User: The target is the transcriptional regulator BolA from Gammaproteobacteria: MTQDDMALHNQQRMETLKARLTAALSPAQLNIIDDSQHHAGHASAKGGAHFTIEITSTAFQGKTLVQQHRLVYEAAGDLMDSEIHALSIRSKAG
The starting design is an 84-residue minibinder: QPPDYRFPPGAKVDVYLLPNGIYMRRQVDPDRPQALVFSLSPKQKDEMAAELRRLGVDPDADEPTALSAEQARKISEKLMEVLQ

Predicted complex (target, then binder):
């Protein structure tokens, strides 16, 4: 697997995650940061990614932080099974 | 800037085991993520569940469990070991 193939896989993972969060939560603000290079020795061997998600959504109104984070985790769905190694989540009701 | 996976000593930490991962929430700081969720293989999940039980934490709880500082330290250490 070449370096270009790895970059395409990370881009596809990020695009898929962005699409799922958008569809599920209709965010007013969504920023996804690829933190995978901090763990290149760990993640590159297994191919998993680490993303930081900053998300603002009216779907979070009236919900506790745990409930907001669950909505984000659930929206990622099966990406958590093999594509995403870790998520760092910062949510805000908006 | 790289995320800091360590929790400060004395920080309030909640833990919740997910079907394919582990959720750890800490007291919110504007400059840091509000929560970390790690994906876990079935074997890794079993290892984390066993450690939670050893520390007196129900791995099957429906709600996040608030951890003592010592419990949070041990869980964080075990998680780093398991993720290697």
């Amino acid at each position: 697997m070449t370096q270009d193939d790895m970059a395409l896989h990370n881009q596809q993972r990020m695009e898929t995650l962005k699409a799922r969060l958008t569809a599920a939560l209709s965010p007013a603000q969504l920023n996804i940061i690829d933190d995978s290079q901090h763990h290149a020795g760990h993640a590159s061997a297994k191919g998993g990614a680490h993303f930081t998600i900053e998300i603002t959504s009216t779907a979070f109104q009236g919900k506790t932080l745990v409930q907001q984070h669950r909505l984000v985790y659930e929206a990622a769905g099966d990406l958590m099974d093999s594509e995403i190694h870790a998520l760092s989540i910062r949510s805000k009701a908006g | 800037q790289p995320p800091d996976y360590r929790f400060p000593p004395g920080a309030k930490v909640d833990v919740y085991l997910l079907p394919n991962g582990i959720y750890m929430r800490r007291q919110v700081d504007p400059d840091r993520p509000q929560a970390l969720v790690f994906s876990l293989s079935p074997k890794q999940k079993d290892e984390m569940a066993a450690e939670l039980r050893r520390l007196g934490v129900d791995p099957d709880a429906d709600e996040p469990t608030a951890l003592s500082a010592e419990q949070a330290r041990k869980i964080s250490e075990k998680l780093m070991e398991v993720l290697q």
Where do they meet?

Advisor: The binder's third strand runs alongside the target's backbone from His85 to Ile89. Neighbouring binder side chains face a target helix bearing Val66, His69, Arg70 and Tyr73, and the binder's N-terminal loop lies near the target's His38 and His39. All structures and outcomes here are computed, and however reasonable they look, none is measured.

User: What does changing the binder's Gln44 to Glu do?

Advisor: It is predicted to be harmless. Gln44, in the first helix, has no lasting target contact. Glu forms a salt bridge with the target's Lys46, while binder Tyr5 loses its hydrogen bond to His39. These may offset each other, and the parent sequence stays unchanged.

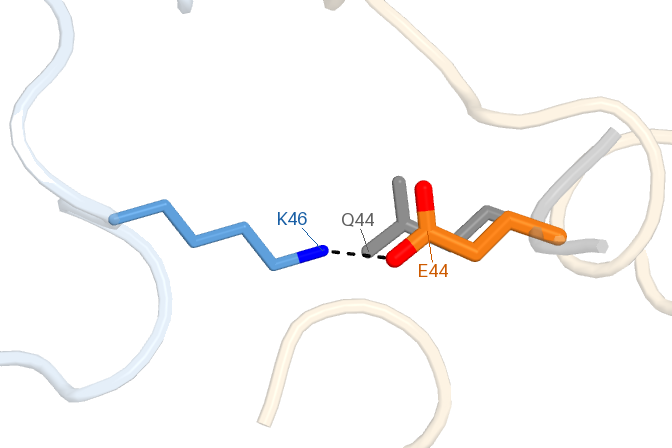
Gln44 to Glu near the target's Lys46, with the old side chain gray, the new one orange and target residues blue. The close-ups each come from a single predicted structure, whose polar contacts are dashed; some don't hold up in repeat predictions, and the text doesn't count them.

User: And Ala35 to His?

Advisor: That is predicted to be very harmful. Ala35, in the third strand, rests against the target's His69 and shares backbone hydrogen bonding with Ile89. The mutant has no reliable modelled placement, probably because a ring cannot fit where the methyl group sits.

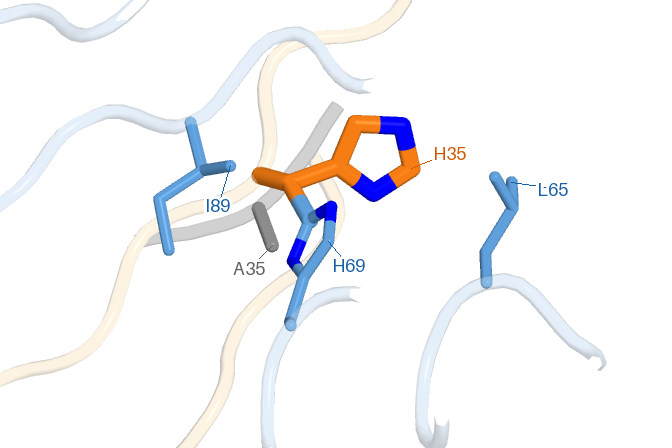
Ala35 to His, with the target's Leu65, His69 and Ile89.

User: How about Asn20 to Ser with Tyr23 to Phe?

Advisor: The pair is predicted to be strongly harmful. Loop residue Asn20 hydrogen-bonds to the target's Asp81, while Tyr23, in the second strand, touches Val66 and His69 and hydrogen-bonds to the latter. The mutant's position is uncertain. Both substitutions could break polar contacts, and this mutant cannot separate their effects.

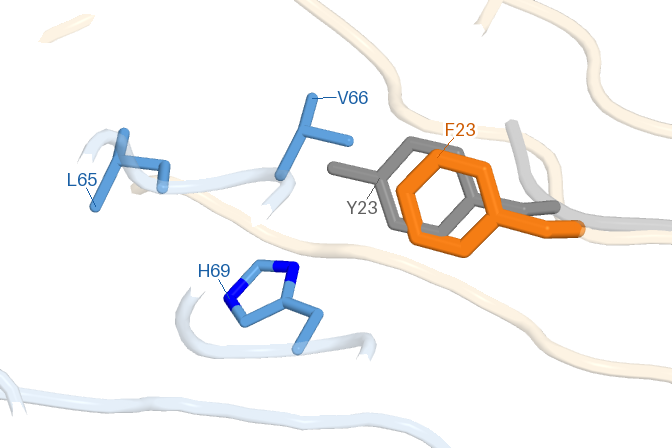
Tyr23 to Phe beside the target's Leu65, Val66 and His69.

User: What happens with Arg25 to His?

Advisor: The predicted effect is neutral. Arg25, in the second strand, lies against the target's Val66 and His69, whereas the shorter His only grazes Leu65. Binder Tyr16 gains contact with Arg70, which may compensate. The parent sequence keeps Arg.

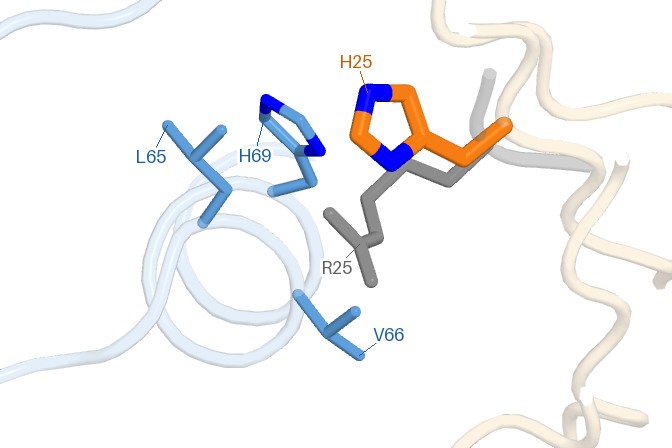
Arg25 to His near the target's Leu65, Val66 and His69.

User: And Ala35 to Pro?

Advisor: Pro is predicted to be severely harmful. Ala's contacts with the target's His69 and Ile89 give way to an unresolved complex. Pro lacks a backbone NH and restricts the chain's shape, so it likely disrupts strand pairing.

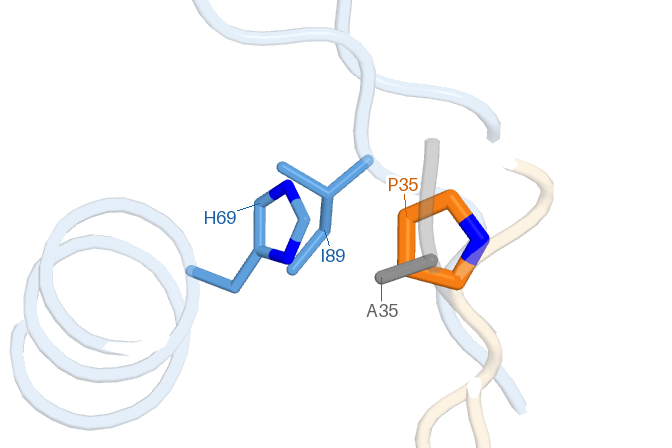
Ala35 to Pro, with the target's His69 and Ile89.

User: What about Val37 to Ile?

Advisor: This is predicted to be helpful, and the mutant becomes the parent sequence. Val37, in the third strand, pairs through its backbone with the target's Leu87. Ile keeps that pairing and also reaches Tyr73, while binder Phe38 and Leu83 gain contact with His85. The extra carbon seems to fill a hydrophobic gap while preserving the beta branching that suits strands.

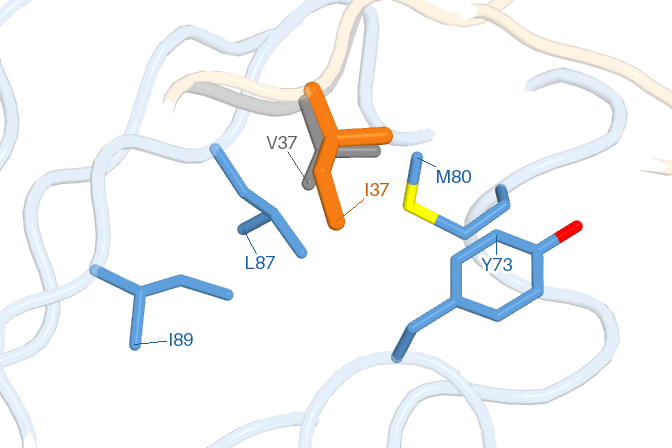
Val37 to Ile among the target's Tyr73, Met80, Leu87 and Ile89.

User: How does Ile37 to Leu fare with Pro64 to Met?

Advisor: Together they are predicted to be very harmful. In the parent sequence, Ile37 meets the target's Tyr73 and Leu87, and loop residue Pro64 touches Val66. The mutant cannot be placed with confidence. Leu branches differently and Met makes a loop more flexible, so either could be responsible.

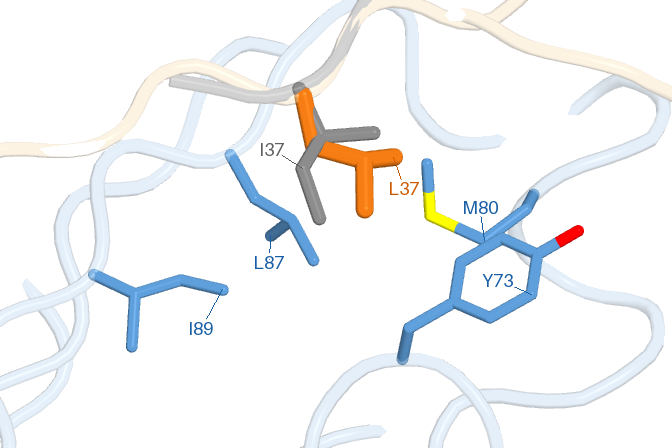
Ile37 to Leu among the target's Tyr73, Met80, Leu87 and Ile89.

User: And Gln34 to Asn?

Advisor: That substitution is predicted to be harmful. Gln34, in the third strand, only brushes the target's Ile89 and Arg90. Asn sits more firmly against Arg90, and binder Ile37 gains contact with Ile89. These contacts do not explain the decline, and Gln stays.

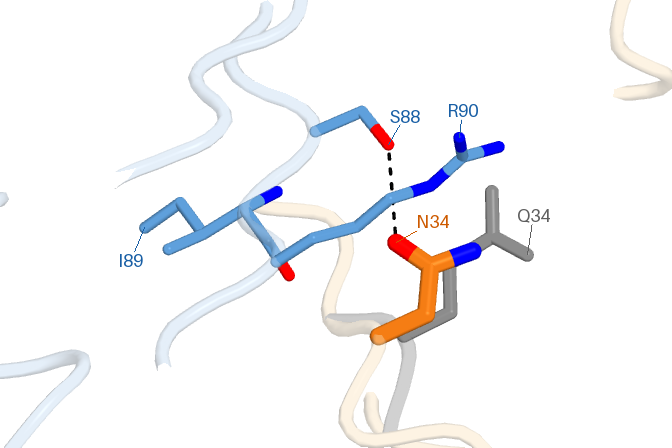
Gln34 to Asn beside the target's Ser88, Ile89 and Arg90.

User: What does Ala35 to Leu give?

Advisor: A mutant in which the change is predicted to be highly harmful. Where Ala fits against the target's His69 and pairs with Ile89, Leu yields no dependable arrangement. Alongside His and Pro, this suggests that the position needs a small side chain and an ordinary backbone.

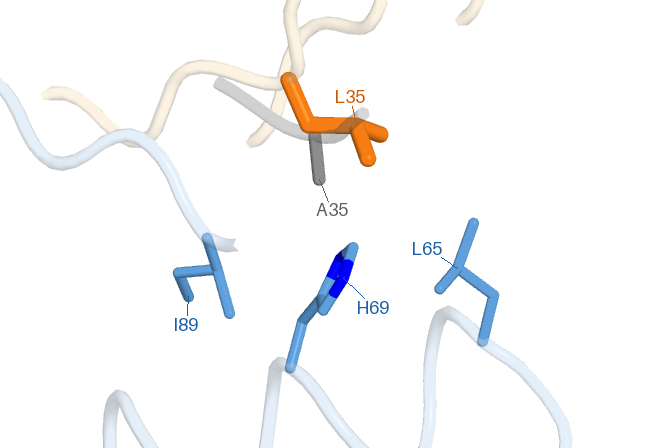
Ala35 to Leu, with the target's Leu65, His69 and Ile89.

User: How about Tyr23 to Phe with Ile37 to Val?

Advisor: The combination is predicted to be very harmful, and the binder's placement becomes uncertain. Phe lacks the hydroxyl that Tyr offers the target's His69, and Val removes the carbon that brings Ile into contact with Tyr73. The starting design has a defined complex with Val37, so suspicion falls on Phe, though it is not isolated here.

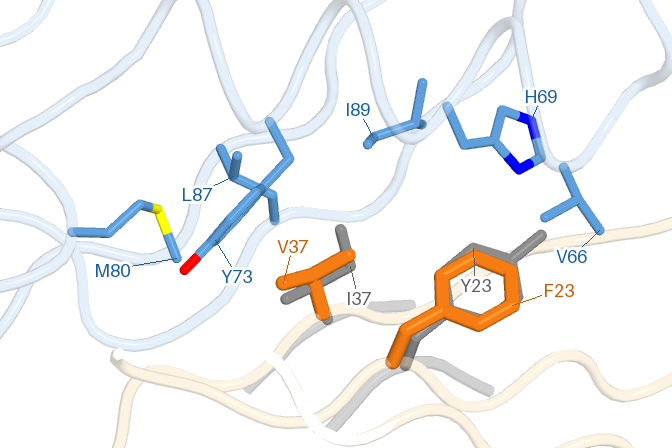
Ile37 to Val and Tyr23 to Phe, with the target's Val66, His69, Tyr73, Met80, Leu87 and Ile89.

User: And Tyr16 to Trp with Ser39 to Ala?

Advisor: These are predicted to be helpful, and both enter the parent sequence. Tyr16, in the first strand, skims the target's Arg70, whereas the larger Trp lies against both Arg70 and Val66. In the third strand, Ala39 gives up Ser's side-chain hydrogen bonds to the Ile84 and His85 backbone, but still touches Met80 and His85 and keeps the strand pairing. Binder Tyr23 loses contact with Val66, as Phe38 and Leu83 do with His85. Broader aromatic coverage and a nonpolar neighbour for Met80 are both plausible benefits, so neither substitution gets sole credit.

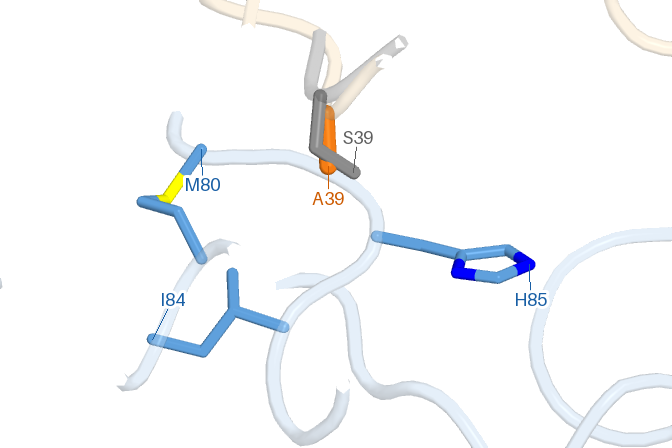
Ser39 to Ala beside the target's Met80, Ile84 and His85.

User: What about Pro3 to Asp?

Advisor: It is predicted to be harmless. Neither residue makes a persistent target contact from this N-terminal loop in this comparison, so the new charge apparently has no partner. Pro is retained.

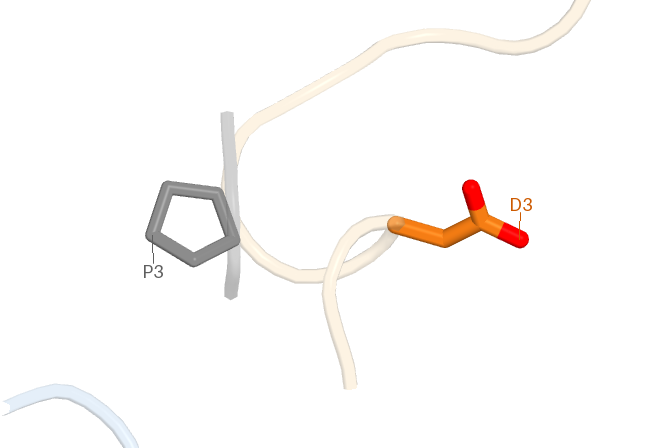
Pro3 to Asp, with the old binder laid onto the new pose and no target residue close enough to draw.

User: And Asp31 to Ser?

Advisor: The prediction is neutral. Loop residue Asp31 only grazes the target's Arg90, and Ser has no stable contact, so there seems little to lose. Binder Pro3 gains contact with His39 and Leu83 with His85, without a net benefit. The parent sequence keeps Asp.

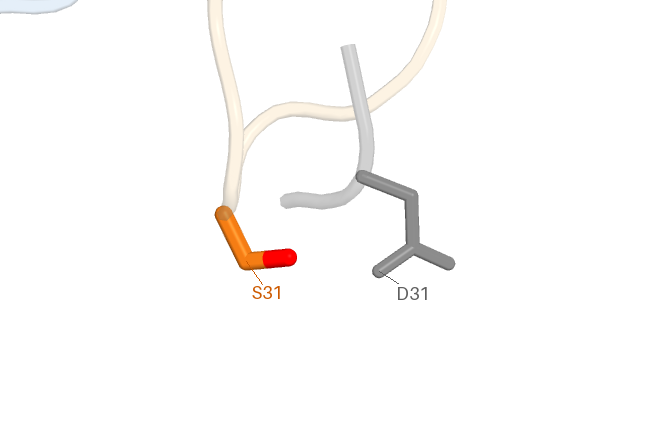
Asp31 to Ser, with the old binder laid onto the new pose and no target residue near enough to show.

User: What happens with Ile37 to Val and Ala39 to Met?

Advisor: This pair is predicted to be strongly harmful. Val keeps the backbone pairing with the target's Leu87 but loses Tyr73, and binder Asn20 also loses a hydrogen bond to Tyr73. Met touches Met80 and His85 just as Ala does, gaining no new partner for its bulk. Weaker contact around Tyr73 probably contributes, though Met's share is unknown.

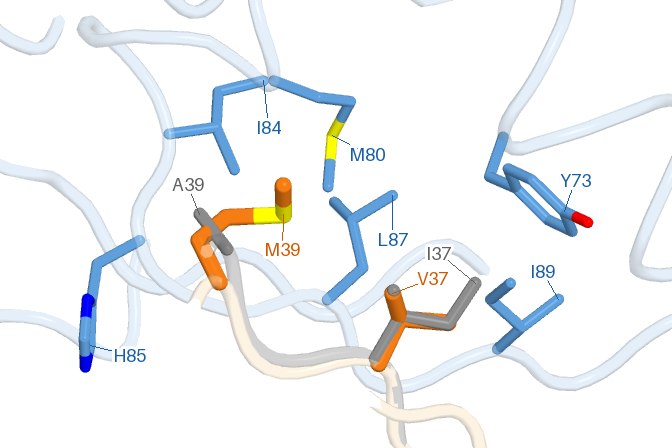
Ile37 to Val and Ala39 to Met, with the target's Tyr73, Met80, Ile84, His85, Leu87 and Ile89.

User: How about Pro30 to Asp with Leu36 to Ile?

Advisor: They are predicted to be helpful, and the parent sequence takes both. Loop position 30 keeps its backbone hydrogen bond to the target's Arg90. In the third strand, Leu36 touches Ser88, while Ile reaches Ala86 as well, and binder Gln34 gains contact with His69. Ile may steady the strand, and Asp may complement Arg90's positive charge, but their contributions cannot be separated.

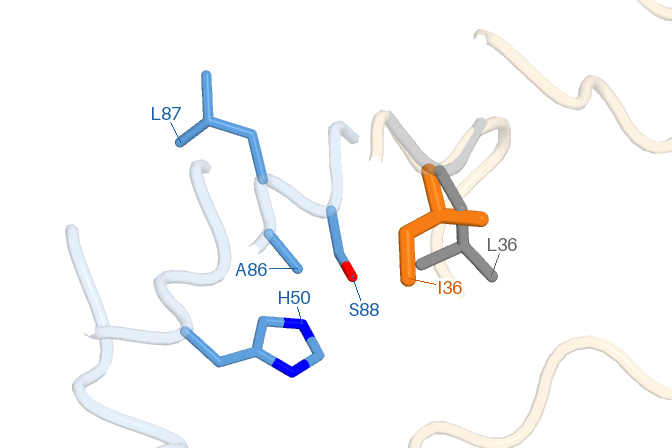
Leu36 to Ile near the target's His50, Ala86, Leu87 and Ser88.

User: And Gln84 to His?

Advisor: That is predicted to be harmless. The binder's C-terminal residue has no regular target contact in either form, which likely explains the tolerance. Gln remains.

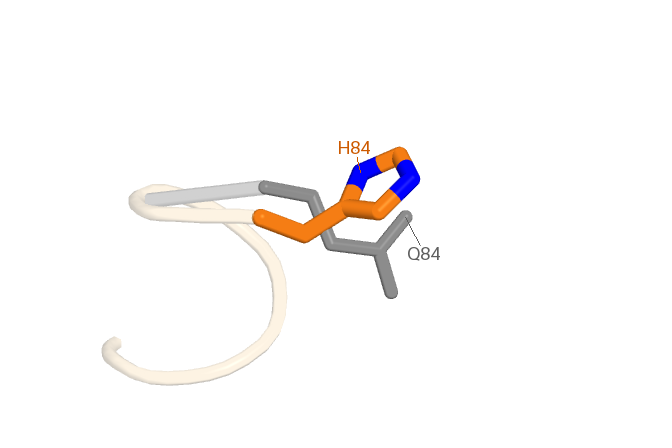
Gln84 to His, with no target residue close enough to draw.

User: What does Tyr23 to Leu do?

Advisor: Leu is predicted to be very harmful. Tyr both lies against the target's His69 and hydrogen-bonds to it, whereas Leu hardly reaches it. Binder Gln34 also loses contact with His69, and Ile36 with Ala86. A hydrophobic side chain alone appears insufficient.

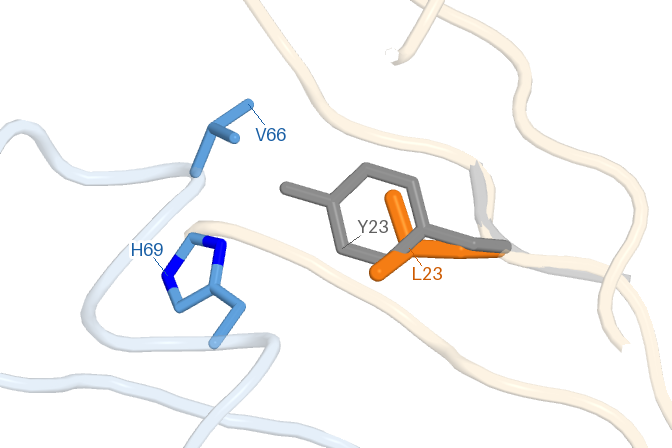
Tyr23 to Leu beside the target's Val66 and His69.

User: And Tyr23 to Thr?

Advisor: This is predicted to be severely harmful. Thr has a hydroxyl but seems too short to deliver it to the target's His69, and it makes no steady contact. Binder Arg25 now touches His69, but Asp30 and Arg32 lose their backbone hydrogen bonds to Arg90, and Ile36 loses Ala86.

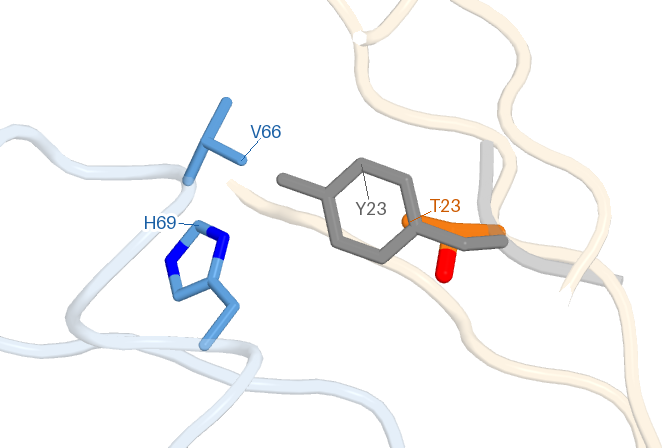
Tyr23 to Thr beside the target's Val66 and His69.

User: What about Tyr23 to Phe alone?

Advisor: Phe is predicted to be very harmful. Its ring still rests against the target's His69, but the hydrogen bond disappears. So do the hydrogen bonds from binder Gln34 to His69 and from the Asp30 and Arg32 backbone to Arg90. With Leu and Thr, this suggests that the position needs a hydroxyl held at the reach of Tyr's ring. It could also account for much of the harm in both double mutants containing Phe23.

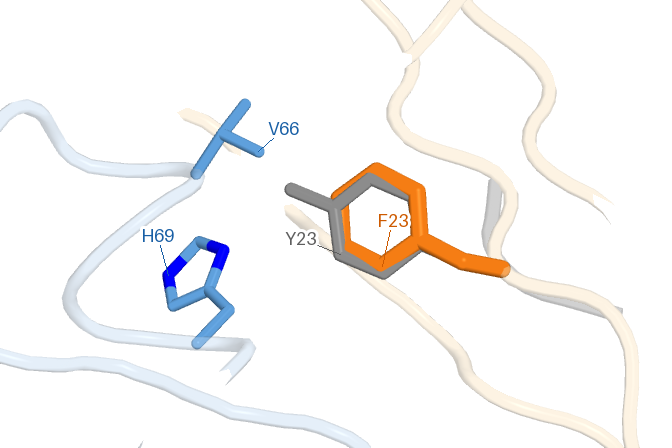
Tyr23 to Phe beside the target's Val66 and His69.

User: Which design comes out best?

Advisor: The best carries Tyr16 to Trp, Pro30 to Asp, Leu36 to Ile, Val37 to Ile and Ser39 to Ala. It is predicted to be far better than the start, with a confidently modelled interface.
Its sequence is: QPPDYRFPPGAKVDVWLLPNGIYMRRQVDDDRPQAIIFALSPKQKDEMAAELRRLGVDPDADEPTALSAEQARKISEKLMEVLQ

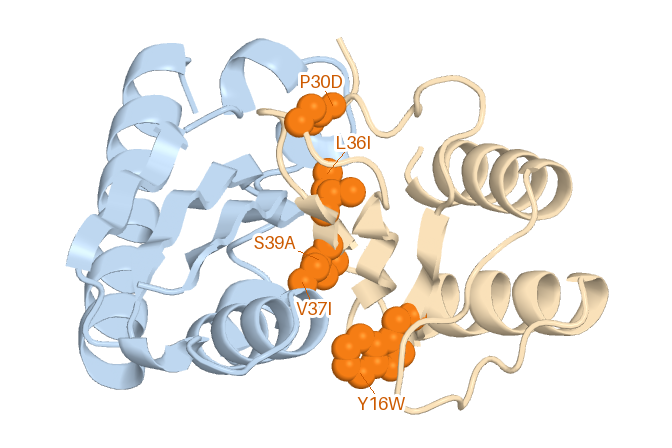
The whole final complex, with the target pale blue, the binder pale orange and side chains that differ from the start as orange spheres.

User: What does this target want from a binder?

Advisor: The predictions favor a strand that pairs with the target's His85, Leu87 and Ile89 while nearby side chains cover the adjoining helix. Around the target's His69, they favor the ring and hydroxyl of binder Tyr23, the small Ala35, and Gln over Asn at 34. In the best design, that Gln hydrogen-bonds to His69 and Ser91.

They also favor Ile at binder position 37, against the target's Tyr73 and Ile89, with Asn20 hydrogen-bonding nearby to Tyr73 and Asp81. A large aromatic at 16 over Val66 and Arg70, Ala at 39 beside Met80, beta-branched Ile at 36 and Asp at 30 are favored too, though supported only as pairs. Binder positions 3, 25, 31, 44 and 84 tolerate the substitutions tried.

The predictions argue against bulk or Pro at 35, replacing Tyr23, shortening Gln34 or Ile37, and assuming that an extra contact or salt bridge is enough to improve a design.